# A nanobody against a heavy-metal-associated domain

The starting design was a 116-residue nanobody seated against helices and adjoining loops of a heavy-metal-associated domain-containing protein from Acidocella sp.

Target sequence: MTGIQKAEGQWHEFAVPEMHCGGCVRAIEAAVKAVEPDALVVAELEARRVKVKGTLAAGVYQEAIEGAGFDARLV

Starting nanobody: QVQLVESGGGLVQPRGSLRLSCAASGFTVSSYIMSWYRQAPGKEREMVSTILEKYNVINYSDSVKGRFTISRDNAKNTVYLHMNSLKPEDTAVYYCNAQSRGVSPWGQGTQVTVSS

A model of the two together, with the target as the first chain:
Amino acid sequence: MTGIQKAEGQWHEFAVPEMHCGGCVRAIEAAVKAVEPDALVVAELEARRVKVKGTLAAGVYQEAIEGAGFDARLV
Amino acid sequence: QVQLVESGGGLVQPRGSLRLSCAASGFTVSSYIMSWYRQAPGKEREMVSTILEKYNVINYSDSVKGRFTISRDNAKNTVYLHMNSLKPEDTAVYYCNAQSRGVSPWGQGTQVTVSS
Repeated sequence: MTGIQKAEGQWHEFAVPEMHCGGCVRAIEAAVKAVEPDALVVAELEARRVKVKGTLAAGVYQEAIEGAGFDARLV
Repeated sequence: QVQLVESGGGLVQPRGSLRLSCAASGFTVSSYIMSWYRQAPGKEREMVSTILEKYNVINYSDSVKGRFTISRDNAKNTVYLHMNSLKPEDTAVYYCNAQSRGVSPWGQGTQVTVSS
């Protein structure tokens, strides 16, 4: 019998140098959750880092962050 | 000039169907994250469905899974939302959105009303 569980996510980390405020964080989180509602998003504002745990390719999250208006570089 | 125009809304009976259209100009829908959102009176705007063709990503909110289908027609530069098995709870203004670097246009919205 095979156990059924939600797809395992992987953490991906992005440098987001233009992320300066809570409003920026909310916009990035909304953009990532539009592509994957169950993704976890952790923003470290002082470090200018966004971490995403999800089941999609890292490029998807990079495009979502950039779609919100912020350059993003996979770390 | 970047623009999105939603259409296809209207009044429909429960269990009915509608197809919404989001016609884009100034950019190519297949190159961007395209989403449908909706906002019911007194509620916050919520994501309904998202498509990112480049990575073959399609997602739906739990409230619409199995009933709604997002698609696109690249020749017409248009994204569709096919809505089936409509419920009164689906009554809302539906918005199309494109996520693009530095530009994230929204359309004007199209009203969908499902009679109770």

Numbering runs sequentially along each chain, without an antibody scheme. The nanobody's CDR1 and CDR2 covered a patch of target alanines and valines, with framework Met47 resting on target Ala34. Its Lys54 and Arg101 met the target's acidic Glu63, Glu66 and Asp71. All structures here were computed, so every effect on binding is a prediction rather than a measurement.

## The helical face and its margins

Trial 1 made Ile33Leu in CDR1, where the isoleucine lay against target Val35, Glu63 and Ala64. Predicted affinity turned out far lower, and the nanobody had no reliable placement. Since the two side chains are isomers, the site probably discriminated by shape, preferring a branch close to the backbone.

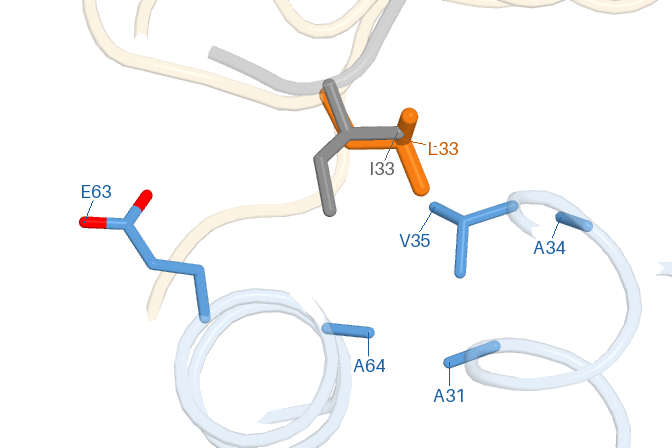
Ile33Leu, with the old side chain in gray, the new one in orange, and target residues including Val35, Glu63 and Ala64 in blue. Throughout, dashed lines are the polar contacts of just the one model drawn; only those that persist from model to model count as bonds in the text.

Trial 2, Tyr55Ser, replaced a CDR2 ring that spanned target Ala57, Gly59, Val60 and Glu63. Given this mutation, the expected binding was greatly diminished, with no settled pose. Glycine leaves a helix surface open to a flat ring, and serine was presumably too short to cover it.

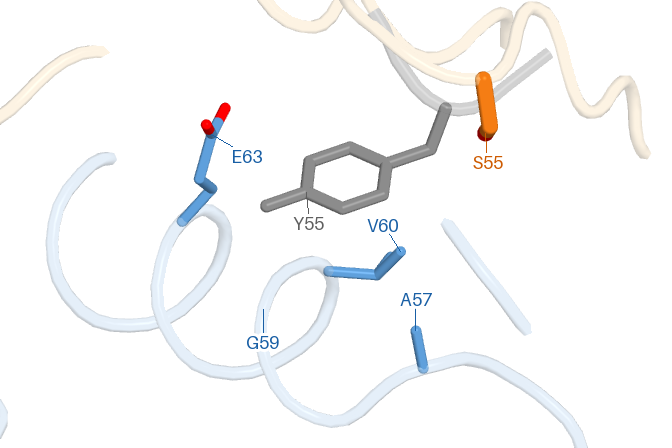
Tyr55Ser, superposed on the earlier pose, with target Ala57, Gly59, Val60 and Glu63.

Trial 3 was Ser35Arg + Ser100Leu. In CDR1, Ser35 grazed target Ala34, while Ser100 in CDR3 just reached target Glu66 and Gly67. What the pair did, basically, was cut predicted binding sharply. No dependable complex emerged. Either larger side chain may have crowded the interface.

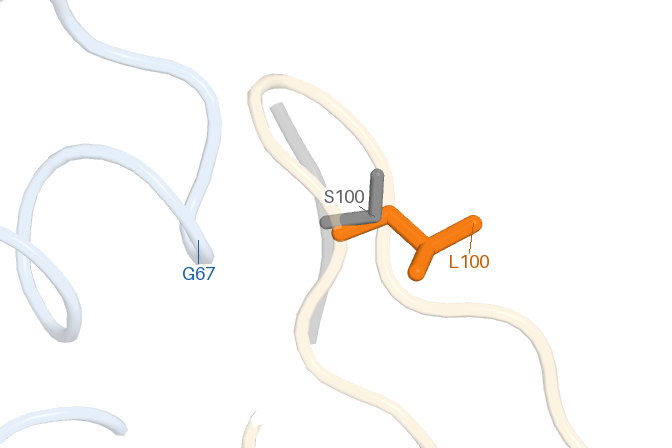
Ser100Leu, overlaid on the earlier pose, near target Gly67.

Trial 4 introduced Asn59Phe in CDR2. The asparagine had hydrogen-bonded to the backbone of target Val35 and leaned on target Pro37. Modelled binding after the mutation was much weaker, and the pose became uncertain. Phenylalanine cannot make that bond, but its bulk so near the target backbone may have mattered more.

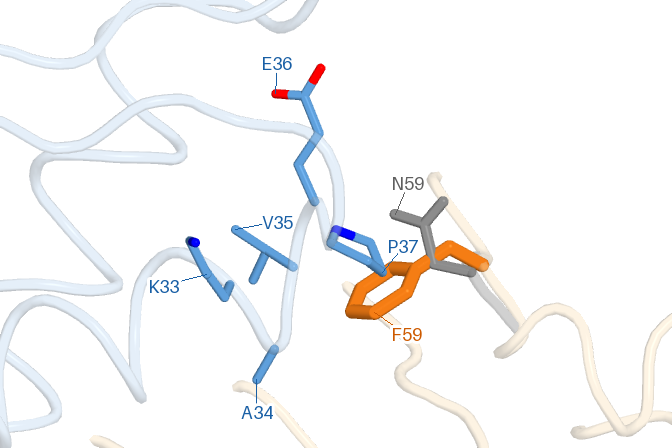
Asn59Phe, superposed on the earlier pose, beside the target stretch from Lys33 to Pro37.

Trial 5 combined Ile33Val + Thr50Asp. Ile33 sat on target Val35, Glu63 and Ala64, while CDR2's Thr50 touched target Ala34 and Val35 and hydrogen-bonded to the Ala34 backbone. Following these mutations, computed binding was heavily reduced, leaving no trustworthy contacts to inspect. Valine may have left a cavity, or aspartate may have put an unpaired charge against a nonpolar surface.

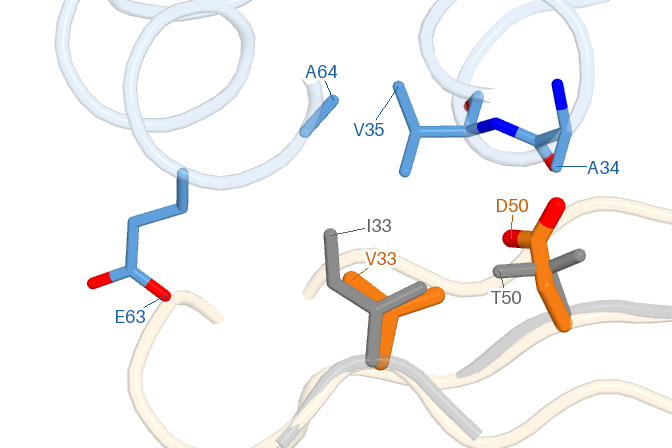
Ile33Val + Thr50Asp, overlaid on the earlier pose, with target Ala34, Val35, Glu63 and Ala64.

Trial 6, Val29Ile + Ile33Leu, changed a CDR1 valine with no consistent target contact along with that same packed isoleucine. Predicted binding with the pair worsened greatly, and the placement was unresolved. Ile33Leu had done as much alone, so Val29Ile evidently offered no rescue.

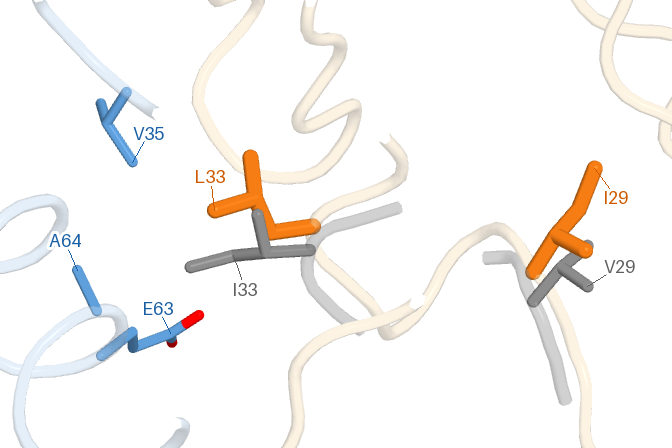
Val29Ile + Ile33Leu, with target Val35, Glu63 and Ala64.

Trial 7 put Ile33His into the isoleucine's niche among target Val35, Glu63 and Ala64. Computed affinity turned out far lower, with no clear binding geometry. A flat, polar ring probably matched this largely aliphatic spot poorly, consistent with the shape preference suggested by leucine.

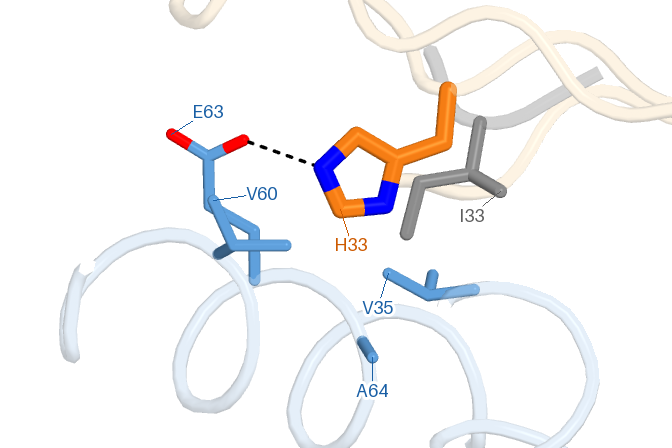
Ile33His among target Val35, Val60, Glu63 and Ala64.

## Along the acidic helix

Trial 8 made Lys54Arg + Val57Met in CDR2. The lysine had formed a salt bridge with target Glu63, and the valine had nestled against target Leu56 and Val60. Given both mutations, the expected binding was much diminished, and no firm pose was found. Charge and hydrophobic character were preserved, which suggested a problem of size or geometry at one or both sites.

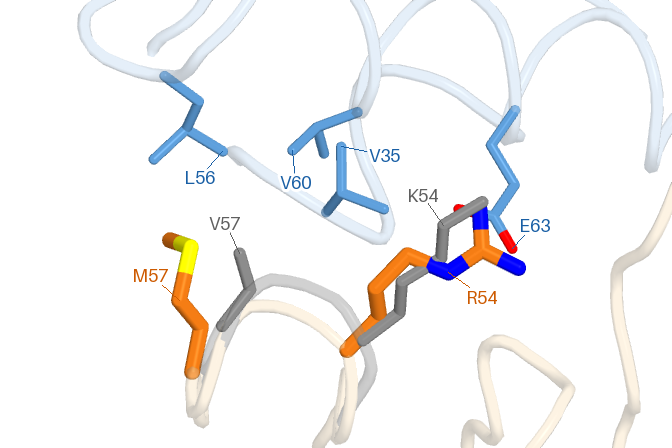
Lys54Arg + Val57Met, with target Val35, Leu56, Val60 and Glu63.

Trial 9 was Tyr55Asn + Gln99Tyr. The tyrosine had covered target Ala57, Gly59, Val60 and Glu63, and the CDR3 glutamine had touched target Ala31 and Gly67. In essence, the pair reduced predicted binding severely. The complex was too uncertain to read, and removing one ring or adding the other could have been responsible.

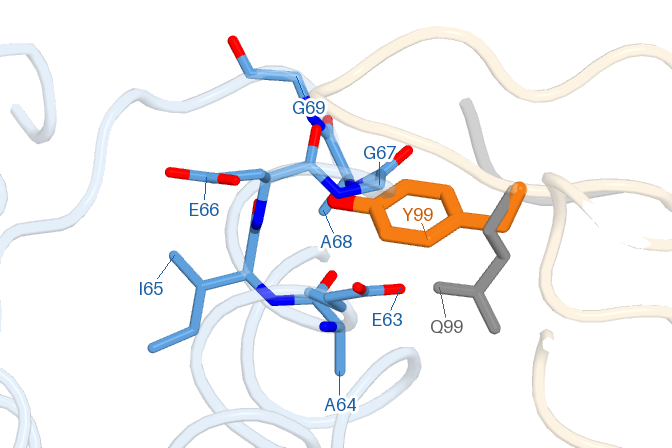
Gln99Tyr, superposed on the earlier pose, along the target stretch from Glu63 to Gly69.

Trial 10, Arg101Lys, altered a CDR3 residue that lay against target Glu66 and formed salt bridges with both it and Asp71. Modelled binding afterwards was about the same. Lysine kept only the bridge to target Asp71, so the Glu66 contacts appeared dispensable. The starting design remained the incumbent, the best so far.

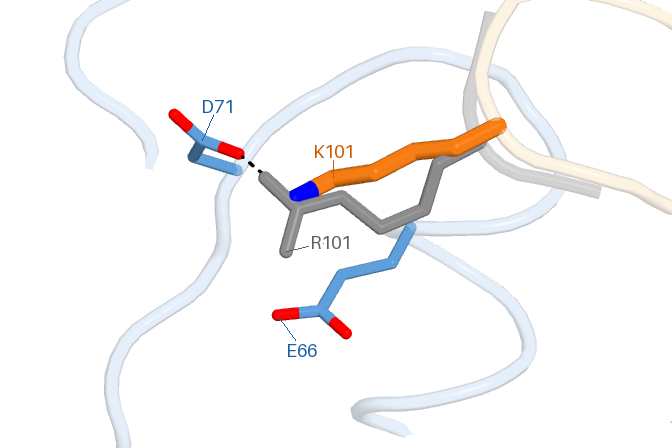
Arg101Lys beside target Glu66 and Asp71.

Trial 11 paired Thr50Ser + Tyr55Trp, changing the threonine bonded to the backbone of target Ala34 and the ring lying over target Gly59 and its neighbours. Computed binding with these mutations worsened markedly, and the nanobody lacked a convincing position. Serine keeps a hydroxyl but loses a methyl group, while tryptophan needs more room than tyrosine. Either might have spoiled the fit.

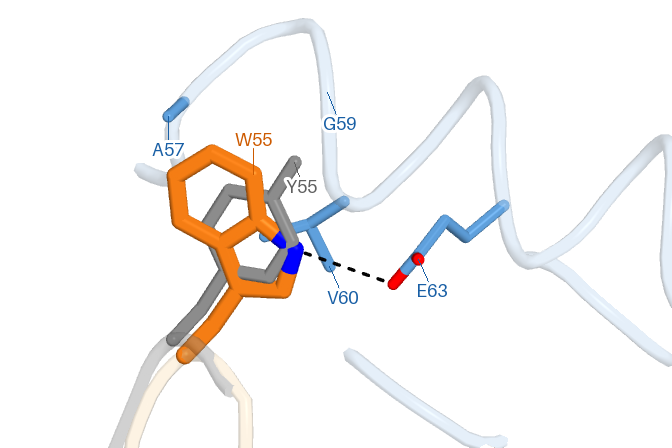
Tyr55Trp, with target Ala57, Gly59, Val60 and Glu63.

Trial 12 made Leu52Phe in CDR2, where the leucine only brushed target Val60 and Glu63. Following the mutation, predicted binding was enhanced, and this design became the incumbent. Phenylalanine packed against both residues. The ring probably filled spare room over the valine and the aliphatic part of the glutamate.

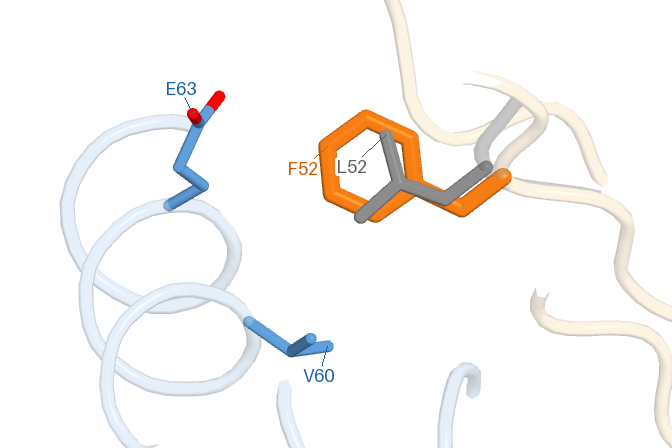
Leu52Phe next to target Val60 and Glu63.

## The CDR3 edge and the target's proline loop

Trial 13 added Gln99Arg + Arg101Lys. In the Phe52 incumbent, Gln99 touched target Ala31 and Gly67 and hydrogen-bonded to the Ala31 backbone, while Arg101 paired with target Asp71. Predicted affinity turned out higher, and both mutations were carried forward.

Arg99 now rested on target Gly67, and Lys101 on target Glu66. The Ala31 contacts and the Asp71 bridge were gone, as was a hydrogen bond from the nanobody's Ser104 to the backbone of target Gly67, so the contacts did not explain the gain. Extra positive charge near an acidic surface may have helped, but neither mutation was tested alone in this background.

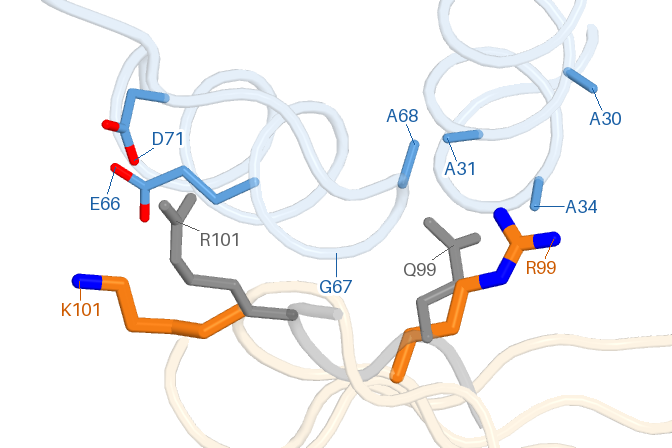
Gln99Arg + Arg101Lys, with target residues including Ala31, Glu66, Gly67 and Asp71.

Trial 14 was Asn59Val + Val103Asp. The asparagine lay against target Val35 and Pro37 and bonded to the Val35 backbone, whereas Val103 in CDR3 had no persistent target contact. Given the pair, the expected binding was improved, and both joined the incumbent.

Val59 kept the packing without the hydrogen bond, and Asp103 made no lasting contact. Elsewhere, Lys101 gained a salt bridge to target Asp71, and Thr50 lost touch with target Val35. A compact nonpolar residue plausibly suited the valine and proline surface, although Asp103 could have contributed indirectly through CDR3.

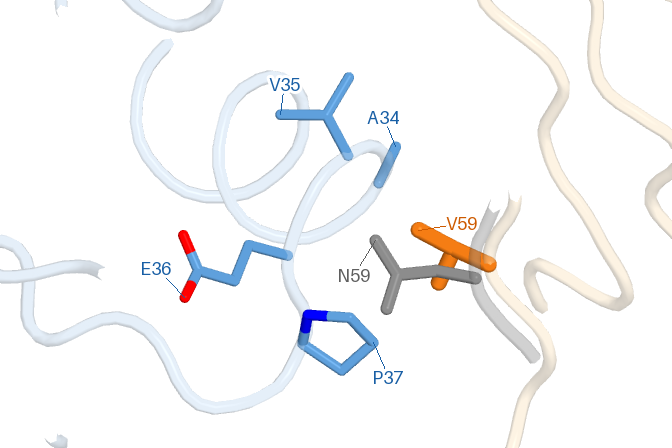
Asn59Val beside target Ala34, Val35, Glu36 and Pro37.

Trial 15, Arg99Phe, replaced the arginine resting on target Gly67. What this did was lower predicted binding steeply, so the arginine stayed. The ring touched target Ala31, Ala34 and Gly67, but the nanobody's Met47 lost its own contact with Ala34. The broader packing apparently could not make up for that loss or for the missing charge.

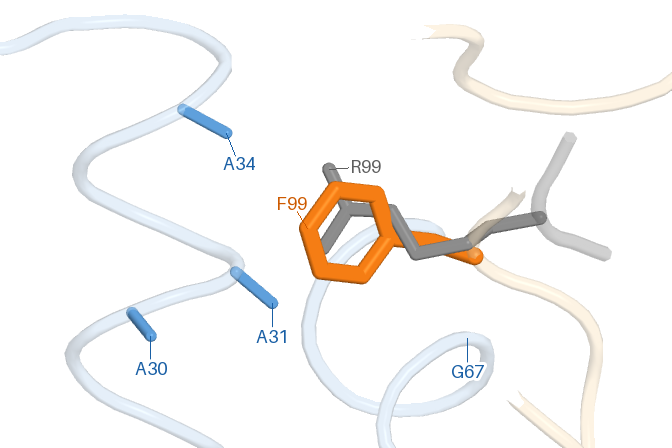
Arg99Phe, with target Ala30, Ala31, Ala34 and Gly67.

Trial 16 made Val59Leu + Ser100Ala. The valine sat against target Val35 and Pro37, and the serine skimmed target Glu66 and Gly67. Modelled binding after these mutations was far weaker, with no well-defined pose, and the incumbent stood. Leucine may have been too large at position 59, as suspected for phenylalanine, though losing the serine hydroxyl could also have mattered.

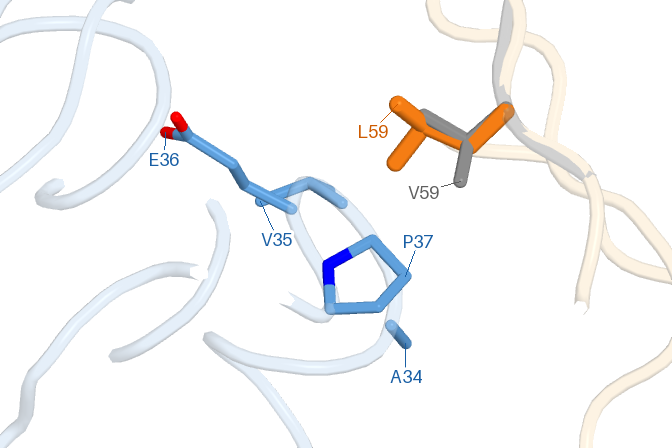
Val59Leu, overlaid on the earlier pose, beside target Ala34, Val35, Glu36 and Pro37.

## The interface as a whole

The best design came from trial 14 and carried Leu52Phe + Asn59Val + Gln99Arg + Arg101Lys + Val103Asp. It was predicted to bind far better than the start, with a confidently modelled interface.

Final nanobody: QVQLVESGGGLVQPRGSLRLSCAASGFTVSSYIMSWYRQAPGKEREMVSTIFEKYNVIVYSDSVKGRFTISRDNAKNTVYLHMNSLKPEDTAVYYCNARSKGDSPWGQGTQVTVSS

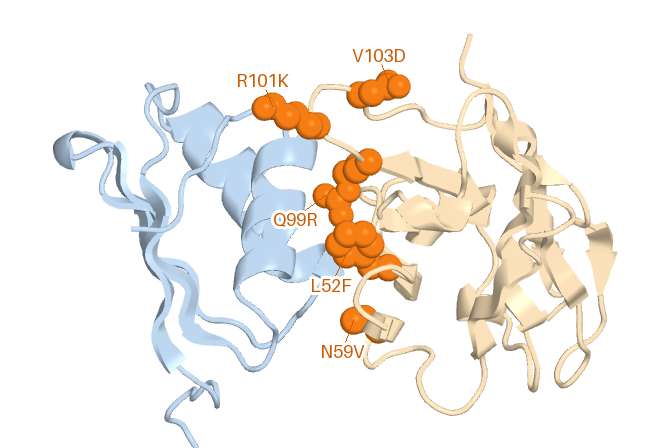
The final complex, with the target in pale blue, the nanobody in pale orange, and side chains that differ from the start as orange spheres.

The predictions favored a closely fitted nonpolar core. The binder's Ile33 sat on target Val35 and Ala64, while Phe52, Tyr55 and Val57 gathered around target Val60. Met47 and Thr50 held target Ala34, the threonine hydrogen-bonding to its backbone, and a compact Val59 met target Pro37. Basic side chains were favored along the acidic edge, with Lys54 at target Glu63, Arg99 over target Gly67, and lysine or arginine at 101 facing target Asp71.

They argued against leucine or histidine at binder position 33, serine at 55, and phenylalanine at 59 or 99. Mutations at 35, 50, 54, 57 and 100 also fared poorly, but only in pairs, so their individual costs remained unknown. Added bulk was favored on its own only at position 52, where a ring turned a glancing contact into a packed one.